# Sequence changes in a nanobody against the sorbose-type PTS IIB component of Faecalibacterium

The target is the PTS system sorbose subfamily IIB component from Faecalibacterium.

Target sequence: MIALLRIDERLIHGQVATSWSKALDIDTIVCASDEAAQNPLKKKMLLIAAPPGKKTHVRSVDEVIGLLQDPRAERMKIFLLTDNPKDALKLVSALGLKNVNLGNYHNRKAEHTASVSMYVQLDRDDLGALKEISERVADAYVQSLPSTEKTSLKAFVAAAEKAEWK

Starting nanobody, with residues numbered sequentially along the chain: QVQLVETGGGLVQAGGSLRLSCAASGNTSNIYAMGWYRQAPGKQRELVAAIYGLGYTTYADSVQGRFTISRDNAKNAVYLQMNSLTPEDTAVYFCNAKSFSLEDGEEPKDYWGQGTQVTVSS

Backbone model:
Amino acid sequence: MIALLRIDERLIHGQVATSWSKALDIDTIVCASDEAAQNPLKKKMLLIAAPPGKKTHVRSVDEVIGLLQDPRAERMKIFLLTDNPKDALKLVSALGLKNVNLGNYHNRKAEHTASVSMYVQLDRDDLGALKEISERVADAYVQSLPSTEKTSLKAFVAAAEKAEWK
Amino acid sequence: QVQLVETGGGLVQAGGSLRLSCAASGNTSNIYAMGWYRQAPGKQRELVAAIYGLGYTTYADSVQGRFTISRDNAKNAVYLQMNSLTPEDTAVYFCNAKSFSLEDGEEPKDYWGQGTQVTVSS
């Protein structure tokens, strides 16, 4: 069972991963990232950063979809991570996810972006993906740590549409 | 432990069609994905198409809409229907199978066939 999909540009890092793993009572962490799956150094660093005692996998987005559609995955308590909104939408659509968290994401490549919060900077395509997630997913929210304040993704998207785009 | 045998390669004129077949034998119980890669002379091996789990498929952009991957789970076989072929599709095509168990936390193993040549003439 997939307990949560979190969007986090760093995937597994620091006490963020540990706090979420404990809060969700999970046994398995799956990172869906084409970049990380193809980069041996990044993959190794993510595996080392994982909380002790958790099974951890770093795979391409398509491979993760294939793996998590297998009925054998239902017995596992899975924390699913991806590093951008477009891949998150792909995962939501393919896996029928019911819980999505926007944690941390900065689009540093796009020419025109909005800094909607300290933790989130989007281009228009990113915002479009988050809007579609907010329409498809019953429990979609923005939250950095389990102990921090929770904002609905719908409210966040509405704020982002009114933000200054530079 | 897993043997993959490709068939169906050959020479075809541009615009034509071919169908590749790959049968897996041996210890196939943990195969979760099968697919096709290709390698043209002087180029890196690239993914063409894969089929996972219960039927999720993916395709390289260059073949989307022209190629169709399918599977026969009873036979542990995978097929690639290749339509509207162009000279750029000329390559050795390799069958691939992936096995591991997500529950066991094992690293995935890739198994490869010996390849079948596809040549598309203009």

Every structure and every effect described here is computed by a structure prediction model, not measured, and may not reflect real binding.

## Y56S + E106L

The first candidate carries two mutations. Y56S replaces a CDR2 tyrosine that hydrogen-bonds to the target's Asp62 and packs against Asp62 and Ile65. E106L replaces a CDR3 glutamate that sits at the margin of the interface, only just reaching the target's Arg59. The first mutation exchanges a large aromatic side chain for a small polar one; the second exchanges a negative charge for a greasy side chain.

Together they are expected to hurt badly, and the starting design remains the incumbent. The model no longer places the nanobody with confidence, so there are no new contacts to read for either residue. Serine is too small to cover the surface that Tyr56 covers, which may be part of the cause, but the pair does not show how much each mutation contributes.

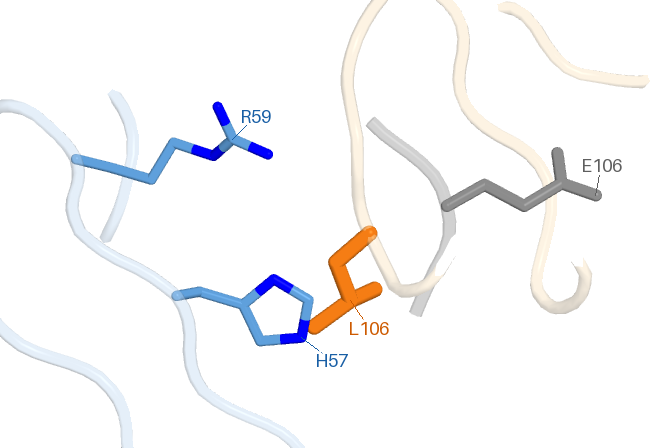
Close-up of E106L laid onto the earlier design's pose, with the old side chain gray, the new one orange and the target's His57 and Arg59 blue. Each close-up shows one of several predicted models, with close polar atoms joined by dashes; a bond that most other predictions lack is treated as absent in the text.

## Y52L + L54F

Two CDR2 residues change here. Tyr52 lies against the target's Asp62, Glu63 and Gly66, while Leu54 packs on Pro71. Y52L keeps some hydrophobic bulk but removes the aromatic ring and its hydroxyl; L54F puts a ring where there was a branched aliphatic chain.

The modelled interaction gets weaker, and the candidate is set aside. Its predicted placement on the target is too uncertain to assign contacts to Leu52 or Phe54. Leucine lacks the polar hydroxyl that tyrosine can offer beside two acidic residues, a plausible handicap, though the effect of L54F cannot be separated from it.

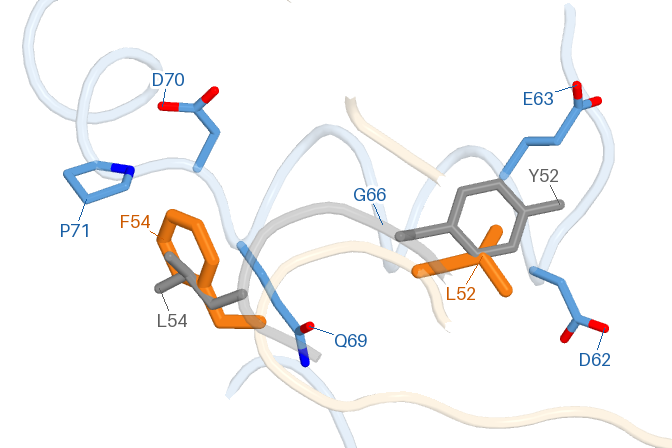
Close-up of Y52L and L54F, with the target's Asp62, Glu63, Gly66, Gln69, Asp70 and Pro71.

## F100G

This candidate has a single mutation in CDR3. Phe100 packs on the target's Leu67, a hydrophobic pairing, and glycine removes the whole side chain.

The mutation is predicted to be helpful, and the candidate becomes the new incumbent. Gly100 now makes only marginal contact with Leu67. Elsewhere, the nanobody's Thr58 loses both its hydrogen bond to Asp62 and its packing there. The listed contacts therefore do not explain the gain, since all the changes among them are losses. The result suggests only that a large aromatic side chain is not needed at position 100.

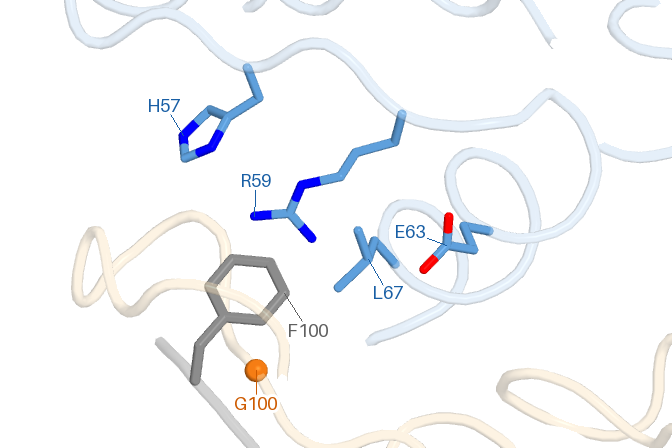
Close-up of F100G, with the target's His57, Arg59, Glu63 and Leu67.

## Y32Q

Tyr32, in CDR1, hydrogen-bonds to the target's Glu63 and packs on Glu63 and Leu67. Y32Q keeps a polar side chain capable of hydrogen bonding but gives up the aromatic ring.

The mutation is expected to hurt, and the incumbent stays in place. In the model, Gln32 turns to other partners: it packs on Gly66 and Asp70 and hydrogen-bonds to Asp70. Its neighbours in the nanobody move as well. Tyr52 gives up Asp62 and Glu63 for Ile65 and Gln69, and Tyr56 loses its hydrogen bond to Asp62. A likely reason for the loss is that glutamine, being polar and not aromatic, is a poor replacement for a ring resting on Leu67.

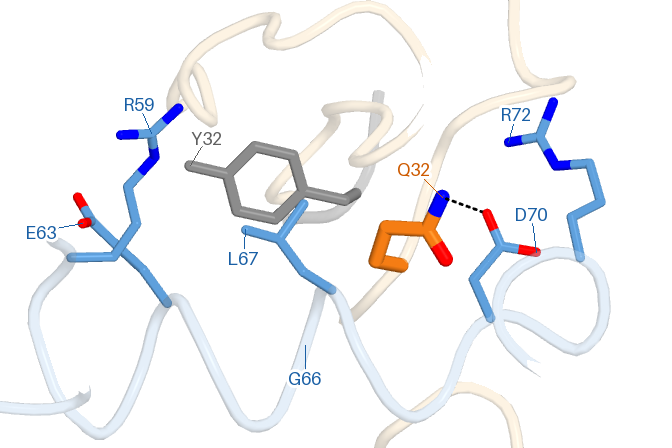
Close-up of Y32Q, with the target's Arg59, Glu63, Gly66, Leu67, Asp70 and Arg72.

## L102R

Leu102, in CDR3, packs into a largely hydrophobic patch of the target made up of Val30, His57, Leu67, Leu68 and Met76. L102R replaces it with a longer side chain that carries a positive charge.

This is predicted to destabilize the complex strongly, and the incumbent is unchanged. The model finds no placement it can trust, so no contacts can be given for Arg102. The probable reason is charge: arginine is costly to bury among leucine, valine and methionine side chains.

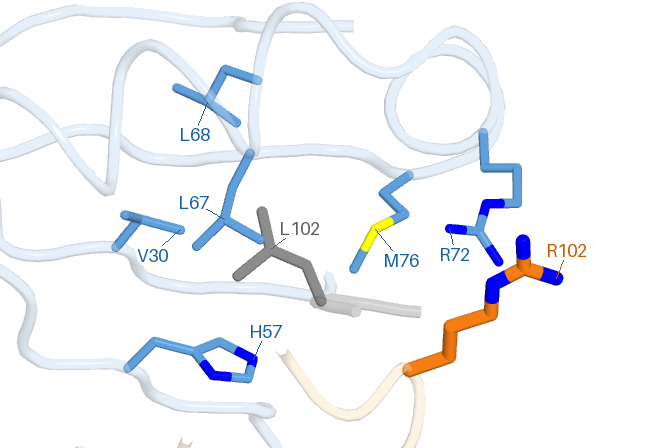
Close-up of L102R laid onto the earlier design's pose, with the target's Val30, His57, Leu67, Leu68, Arg72 and Met76.

## Y52G

Tyr52 in CDR2 changes again, this time alone. In the incumbent it packs on the target's Asp62, Glu63 and Gly66, and Y52G strips the position of its side chain altogether.

The mutation is predicted to be harmful, and it is not carried forward. Confidence in the modelled pose is lost, leaving no reliable contacts for Gly52. Glycine has no side chain to cover Asp62 and Glu63, which probably accounts for at least part of the weakening. Unlike Gly100, which is tolerated in CDR3, a glycine here appears to leave a gap that matters.

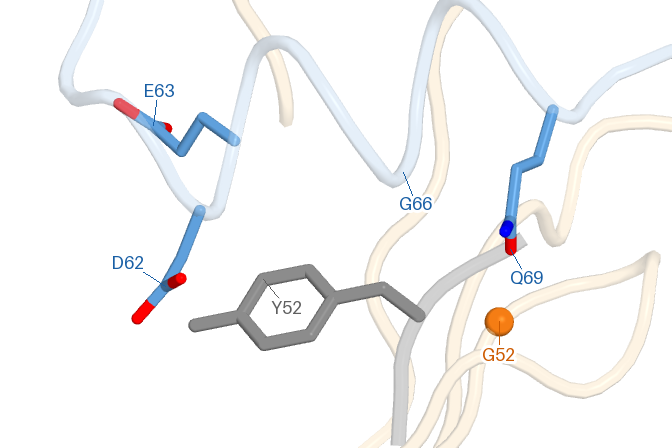
Close-up of Y52G, with the target's Asp62, Glu63, Gly66 and Gln69.

## G100R

The incumbent's Gly100, in CDR3, comes only marginally close to the target's Leu67. G100R puts a long, positively charged side chain at this position.

The modelled interaction gets much weaker, and Gly100 is retained. No confident arrangement of the two proteins emerges, so the model does not show where Arg100 would go. Size and charge next to a hydrophobic leucine are the likely problem, although the prediction cannot say which of the two weighs more.

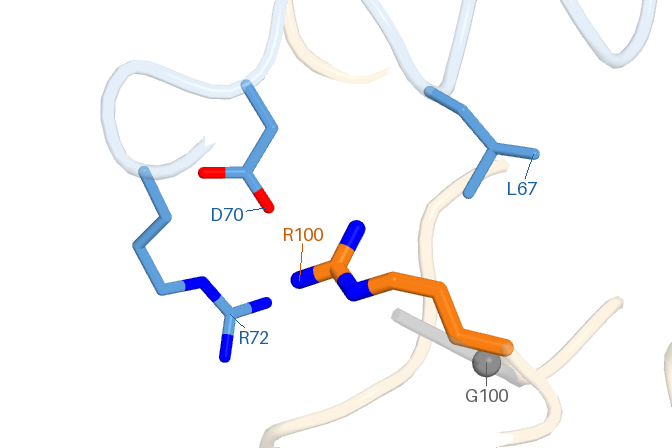
Close-up of G100R laid onto the earlier design's pose, with the target's Leu67, Asp70 and Arg72.

## Y52E

Here Tyr52, still packed on the target's Asp62, Glu63 and Gly66, becomes a glutamate. The mutation removes the aromatic ring and introduces a negative charge.

A large loss is predicted, and the incumbent keeps its tyrosine. The nanobody's placement becomes uncertain, and no contacts can be assigned to Glu52. The simplest inference is electrostatic: a negative side chain is brought towards two negative target residues, Asp62 and Glu63, and like charges repel.

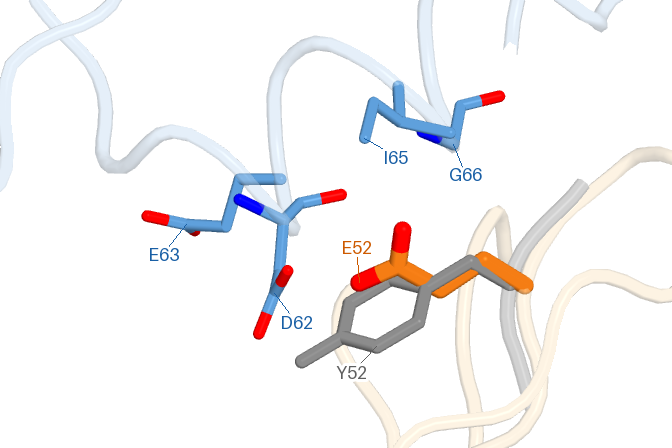
Close-up of Y52E laid onto the earlier design's pose, with the target's Asp62, Glu63, Ile65 and Gly66.

## Y52P + L102S

This candidate changes CDR2 and CDR3 together. Y52P replaces the tyrosine on Asp62, Glu63 and Gly66 with a smaller, rigid residue. L102S replaces the leucine packed on Val30, His57, Leu67, Leu68 and Met76 with a small polar one.

The pair is expected to hurt badly, and neither mutation is kept. The model does not settle on a pose, so contacts for Pro52 and Ser102 are unavailable. Serine offers little hydrophobic surface to the patch that Leu102 covers, a reasonable partial explanation, but the two mutations cannot be told apart.

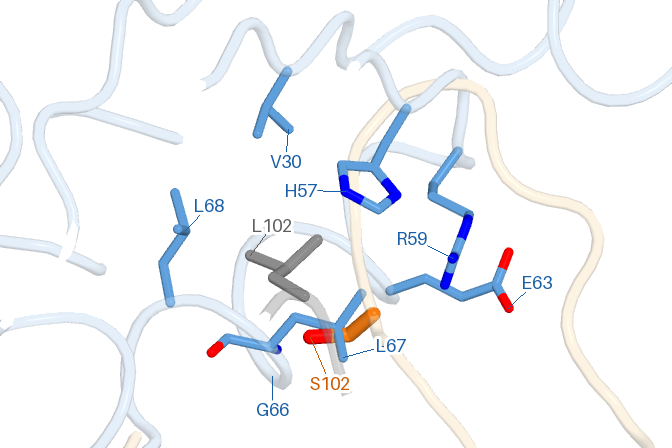
Close-up of L102S laid onto the earlier design's pose, with the target's Val30, His57, Arg59, Glu63, Gly66, Leu67 and Leu68.

## Y32F

The change returns to CDR1, where Tyr32 hydrogen-bonds to the target's Glu63 and packs on Glu63 and Leu67. Y32F keeps the ring and removes only the hydroxyl, and with it the means of making that side-chain hydrogen bond.

The mutation is predicted to stabilize the complex by a large margin, and the candidate becomes the new incumbent. Phe32 packs on Glu63, Gly66 and Leu67. Two salt bridges also appear elsewhere, from the nanobody's Lys98 to Glu63 and from its Glu107 to Arg59. A purely hydrophobic ring may suit the surface around Leu67 better, and the new salt bridges may add to the effect; the prediction does not divide the credit.

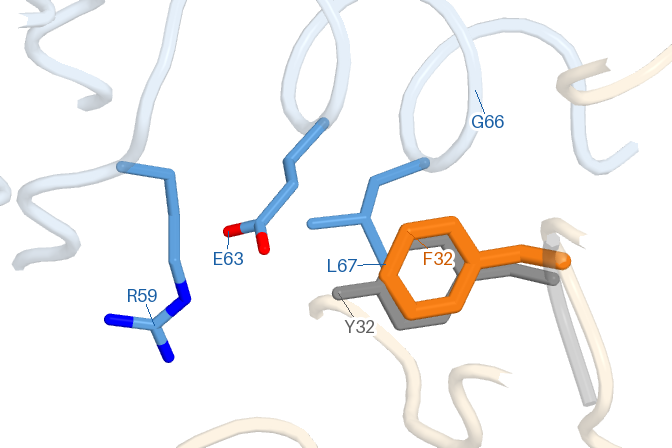
Close-up of Y32F, with the target's Arg59, Glu63, Gly66 and Leu67.

## L54I

Leu54, in CDR2, now lies against the target's Gln69, making a hydrogen bond through its backbone and packing with its side chain. L54I is a conservative mutation between two aliphatic residues of the same size.

It is predicted to be harmless, leaving the interaction about as strong as before, and the incumbent keeps its leucine. Ile54 retains both the backbone hydrogen bond and the packing on Gln69. Similar size and the same hydrophobic character probably explain why so little changes.

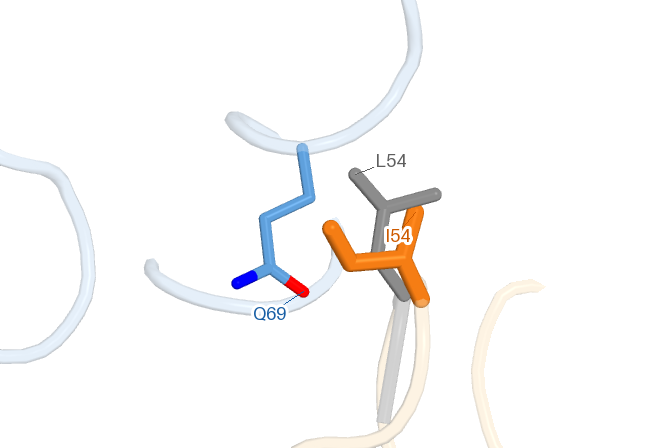
Close-up of L54I, with the target's Gln69.

## L54N + G100I

Two loops change in this candidate. L54N puts a polar side chain in place of the CDR2 leucine that contacts Gln69, and G100I adds a branched hydrophobic side chain in CDR3, where glycine only just meets Leu67.

The combination is predicted to be strongly harmful, and both mutations are dropped. The pose shifts. The side chain of Asn54 hydrogen-bonds to the backbone of the target's Ser93 and Ala94 and packs on Ala94, while Ile100 packs on Glu63, Gly66 and Leu67. Phe32 gains Asp62 but leaves Leu67, and Tyr52 gains a hydrogen bond to Asp62 and packing on Ile65 but leaves Glu63. Asn30 loses its hydrogen bond to Arg72. New contacts evidently do not guarantee a better prediction, and nothing here shows which mutation drives the shift.

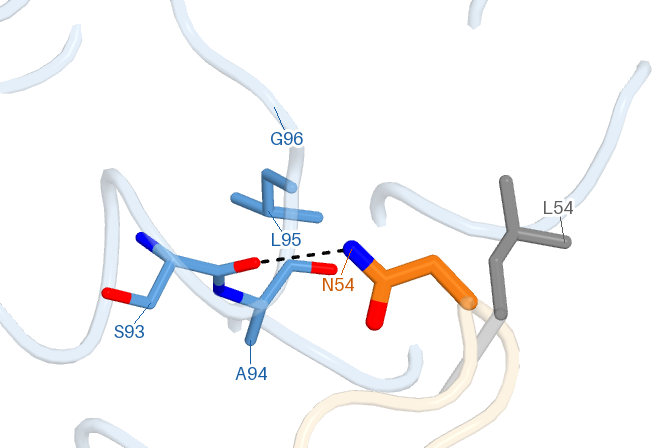
Close-up of L54N, with the old binder laid onto the new pose and the target's Ser93, Ala94, Leu95 and Gly96.

## L102I

Leu102 packs on the target's Val30, His57, Leu67, Leu68 and Met76, and its backbone hydrogen-bonds to His57. L102I changes the branching of the side chain but not its hydrophobic nature.

No real change is expected, and the incumbent stands. Ile102 keeps the backbone hydrogen bond to His57 and packs on His57, Leu68, Ala73 and Met76, giving up Val30 and Leu67. The patch seems to accept either aliphatic side chain, probably because both are hydrophobic and similar in size.

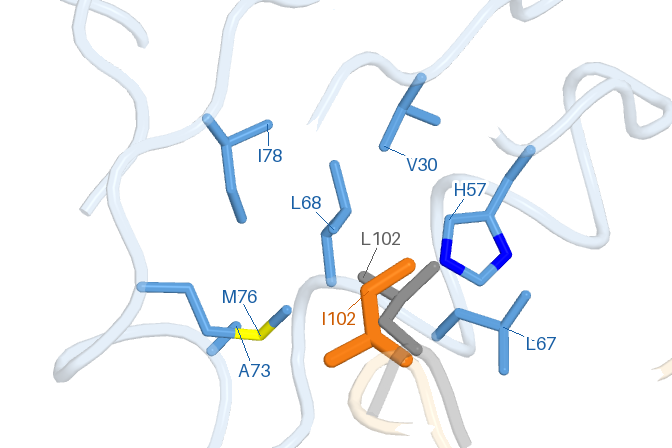
Close-up of L102I, with the target's Val30, His57, Leu67, Leu68, Ala73, Met76 and Ile78.

## E107R

Glu107, in CDR3, forms salt bridges with two basic target residues, Lys43 and Arg59. E107R reverses the charge at this position.

A severe weakening is predicted, and Glu107 is kept. Arg107 makes no lasting contact with the target. Charge gives a direct explanation: the salt bridges cannot form, and a positive side chain should be repelled by Lys43 and Arg59.

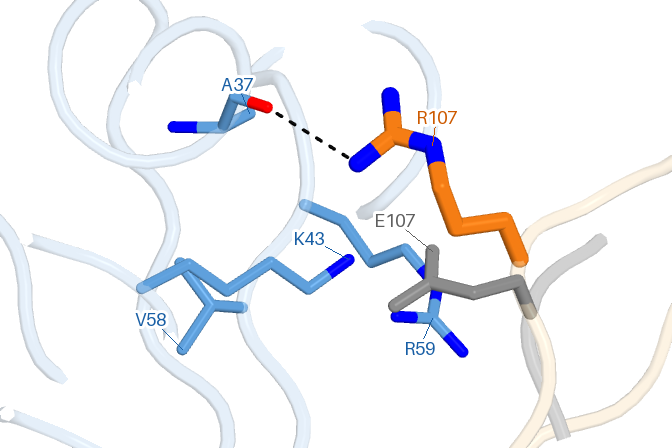
Close-up of E107R, with the target's Ala37, Lys43, Val58 and Arg59.

## E103R + P108L

Both mutations are in CDR3. Glu103 hydrogen-bonds to the target's Lys55 through its backbone, packs on Arg72 and forms a salt bridge with Arg75; E103R reverses its charge. Pro108 packs on Arg59, and P108L replaces it with a more flexible hydrophobic residue.

The pair is predicted to destabilize the complex, and the incumbent is retained. Arg103 keeps the backbone hydrogen bond to Lys55 and packs on Met76, but its positive charge now sits close to that of Arg75. Leu108 still packs on Arg59 and adds Leu67. Meanwhile Glu107 loses its salt bridges with Lys43 and Arg59. Repulsion between Arg103 and Arg75 is a likely contributor, though the share owed to P108L stays unknown.

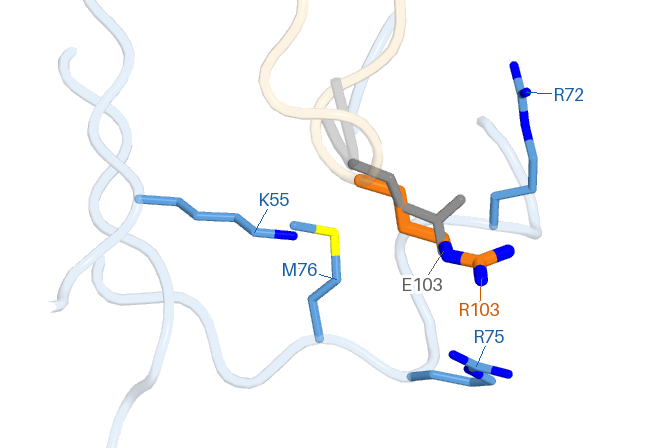
Close-up of E103R, with the target's Lys55, Arg72, Arg75 and Met76.

## Y56R

Tyr56, in CDR2, now hydrogen-bonds to the target's Asp62 and Lys90 and packs on Asp62, Ile65 and Ala94. Y56R substitutes a long, positively charged side chain for the aromatic one.

The mutation is expected to hurt badly, and it is rejected. Arg56 packs on Gln69 and Ala94, and its side chain hydrogen-bonds to the backbone of Ser93 and Ala94, but it no longer contacts Asp62. Phe32 trades Glu63 for Asp70, and Tyr52 trades Asp62 and Glu63 for Gln69. Leu54 gains a backbone-to-backbone hydrogen bond with Gln69. The loss of the aromatic ring is a plausible cause, and it would also be consistent with the result for the pair containing Y56S.

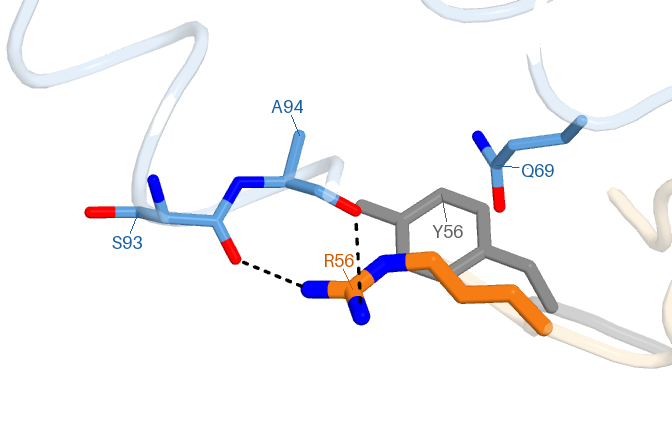
Close-up of Y56R, with the old binder laid onto the new pose and the target's Gln69, Ser93 and Ala94.

## G55D + G105D

Two glycines become aspartates. Gly55, in CDR2, only brushes the target's Gln69, and Gly105, in CDR3, has no lasting contact with the target. Each mutation adds a short, negatively charged side chain.

Together they are predicted to be helpful, and this candidate replaces the incumbent. Asp55 hydrogen-bonds to Gln69 through both its backbone and its side chain, whereas Asp105 only just reaches Lys55. Ser29 gains a backbone hydrogen bond to Arg72, and Leu54 no longer packs on Gln69. The polar match between Asp55 and Gln69 probably contributes, but the candidate does not isolate it from G105D.

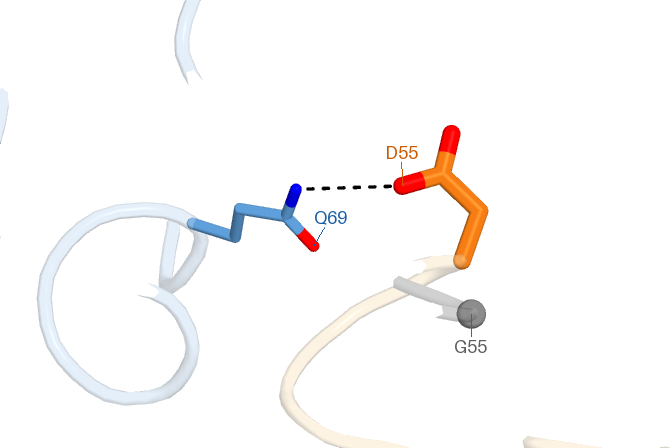
Close-up of G55D, with the target's Gln69.

## The overall best design

The last incumbent is the best design overall. It combines F100G, Y32F, G55D and G105D, and is predicted to bind far more strongly than the starting nanobody, with a confidently modelled interface.

Final sequence: QVQLVETGGGLVQAGGSLRLSCAASGNTSNIFAMGWYRQAPGKQRELVAAIYGLDYTTYADSVQGRFTISRDNAKNAVYLQMNSLTPEDTAVYFCNAKSGSLEDDEEPKDYWGQGTQVTVSS

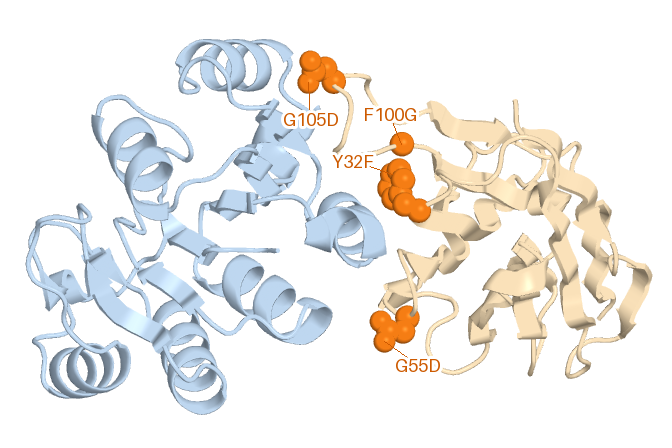
The whole final complex, with the target pale blue, the binder pale orange and the side chains that differ from the start shown as orange spheres.

## What this target wants from a binder

The predictions favor aromatic side chains over the target's helical surface around Asp62, Glu63 and Leu67. At position 32, phenylalanine is preferred to tyrosine, and tyrosine to glutamine. Position 52 favors tyrosine: glycine and glutamate each weaken the modelled complex alone, while leucine and proline appear only in harmful pairs. Tyrosine is also favored at 56, where arginine is strongly harmful alone and serine is part of a harmful pair.

Position 102 needs an aliphatic side chain for the patch around His57, Leu68 and Met76. Leucine and isoleucine are predicted to be equivalent, arginine is to be avoided, and serine is doubtful because it was tried only alongside Y52P. Position 54 likewise accepts leucine or isoleucine; phenylalanine and asparagine there come only in harmful pairs. At position 100, glycine is preferred to phenylalanine and strongly preferred to arginine, with isoleucine unresolved.

Along the target's basic residues, the binder should present negative charge. Glu107 faces Lys43 and Arg59, and reversing its charge is predicted to be very costly. Glu103 faces Arg75 and probably follows the same rule, although its reversal was modelled only together with P108L. Aspartates at 55 and 105 are favored as a pair, with the clearer new contacts at 55. Above all, the predictions advise against placing positive charge at 56, 100, 102 or 107, and against placing negative charge at 52, beside Asp62 and Glu63.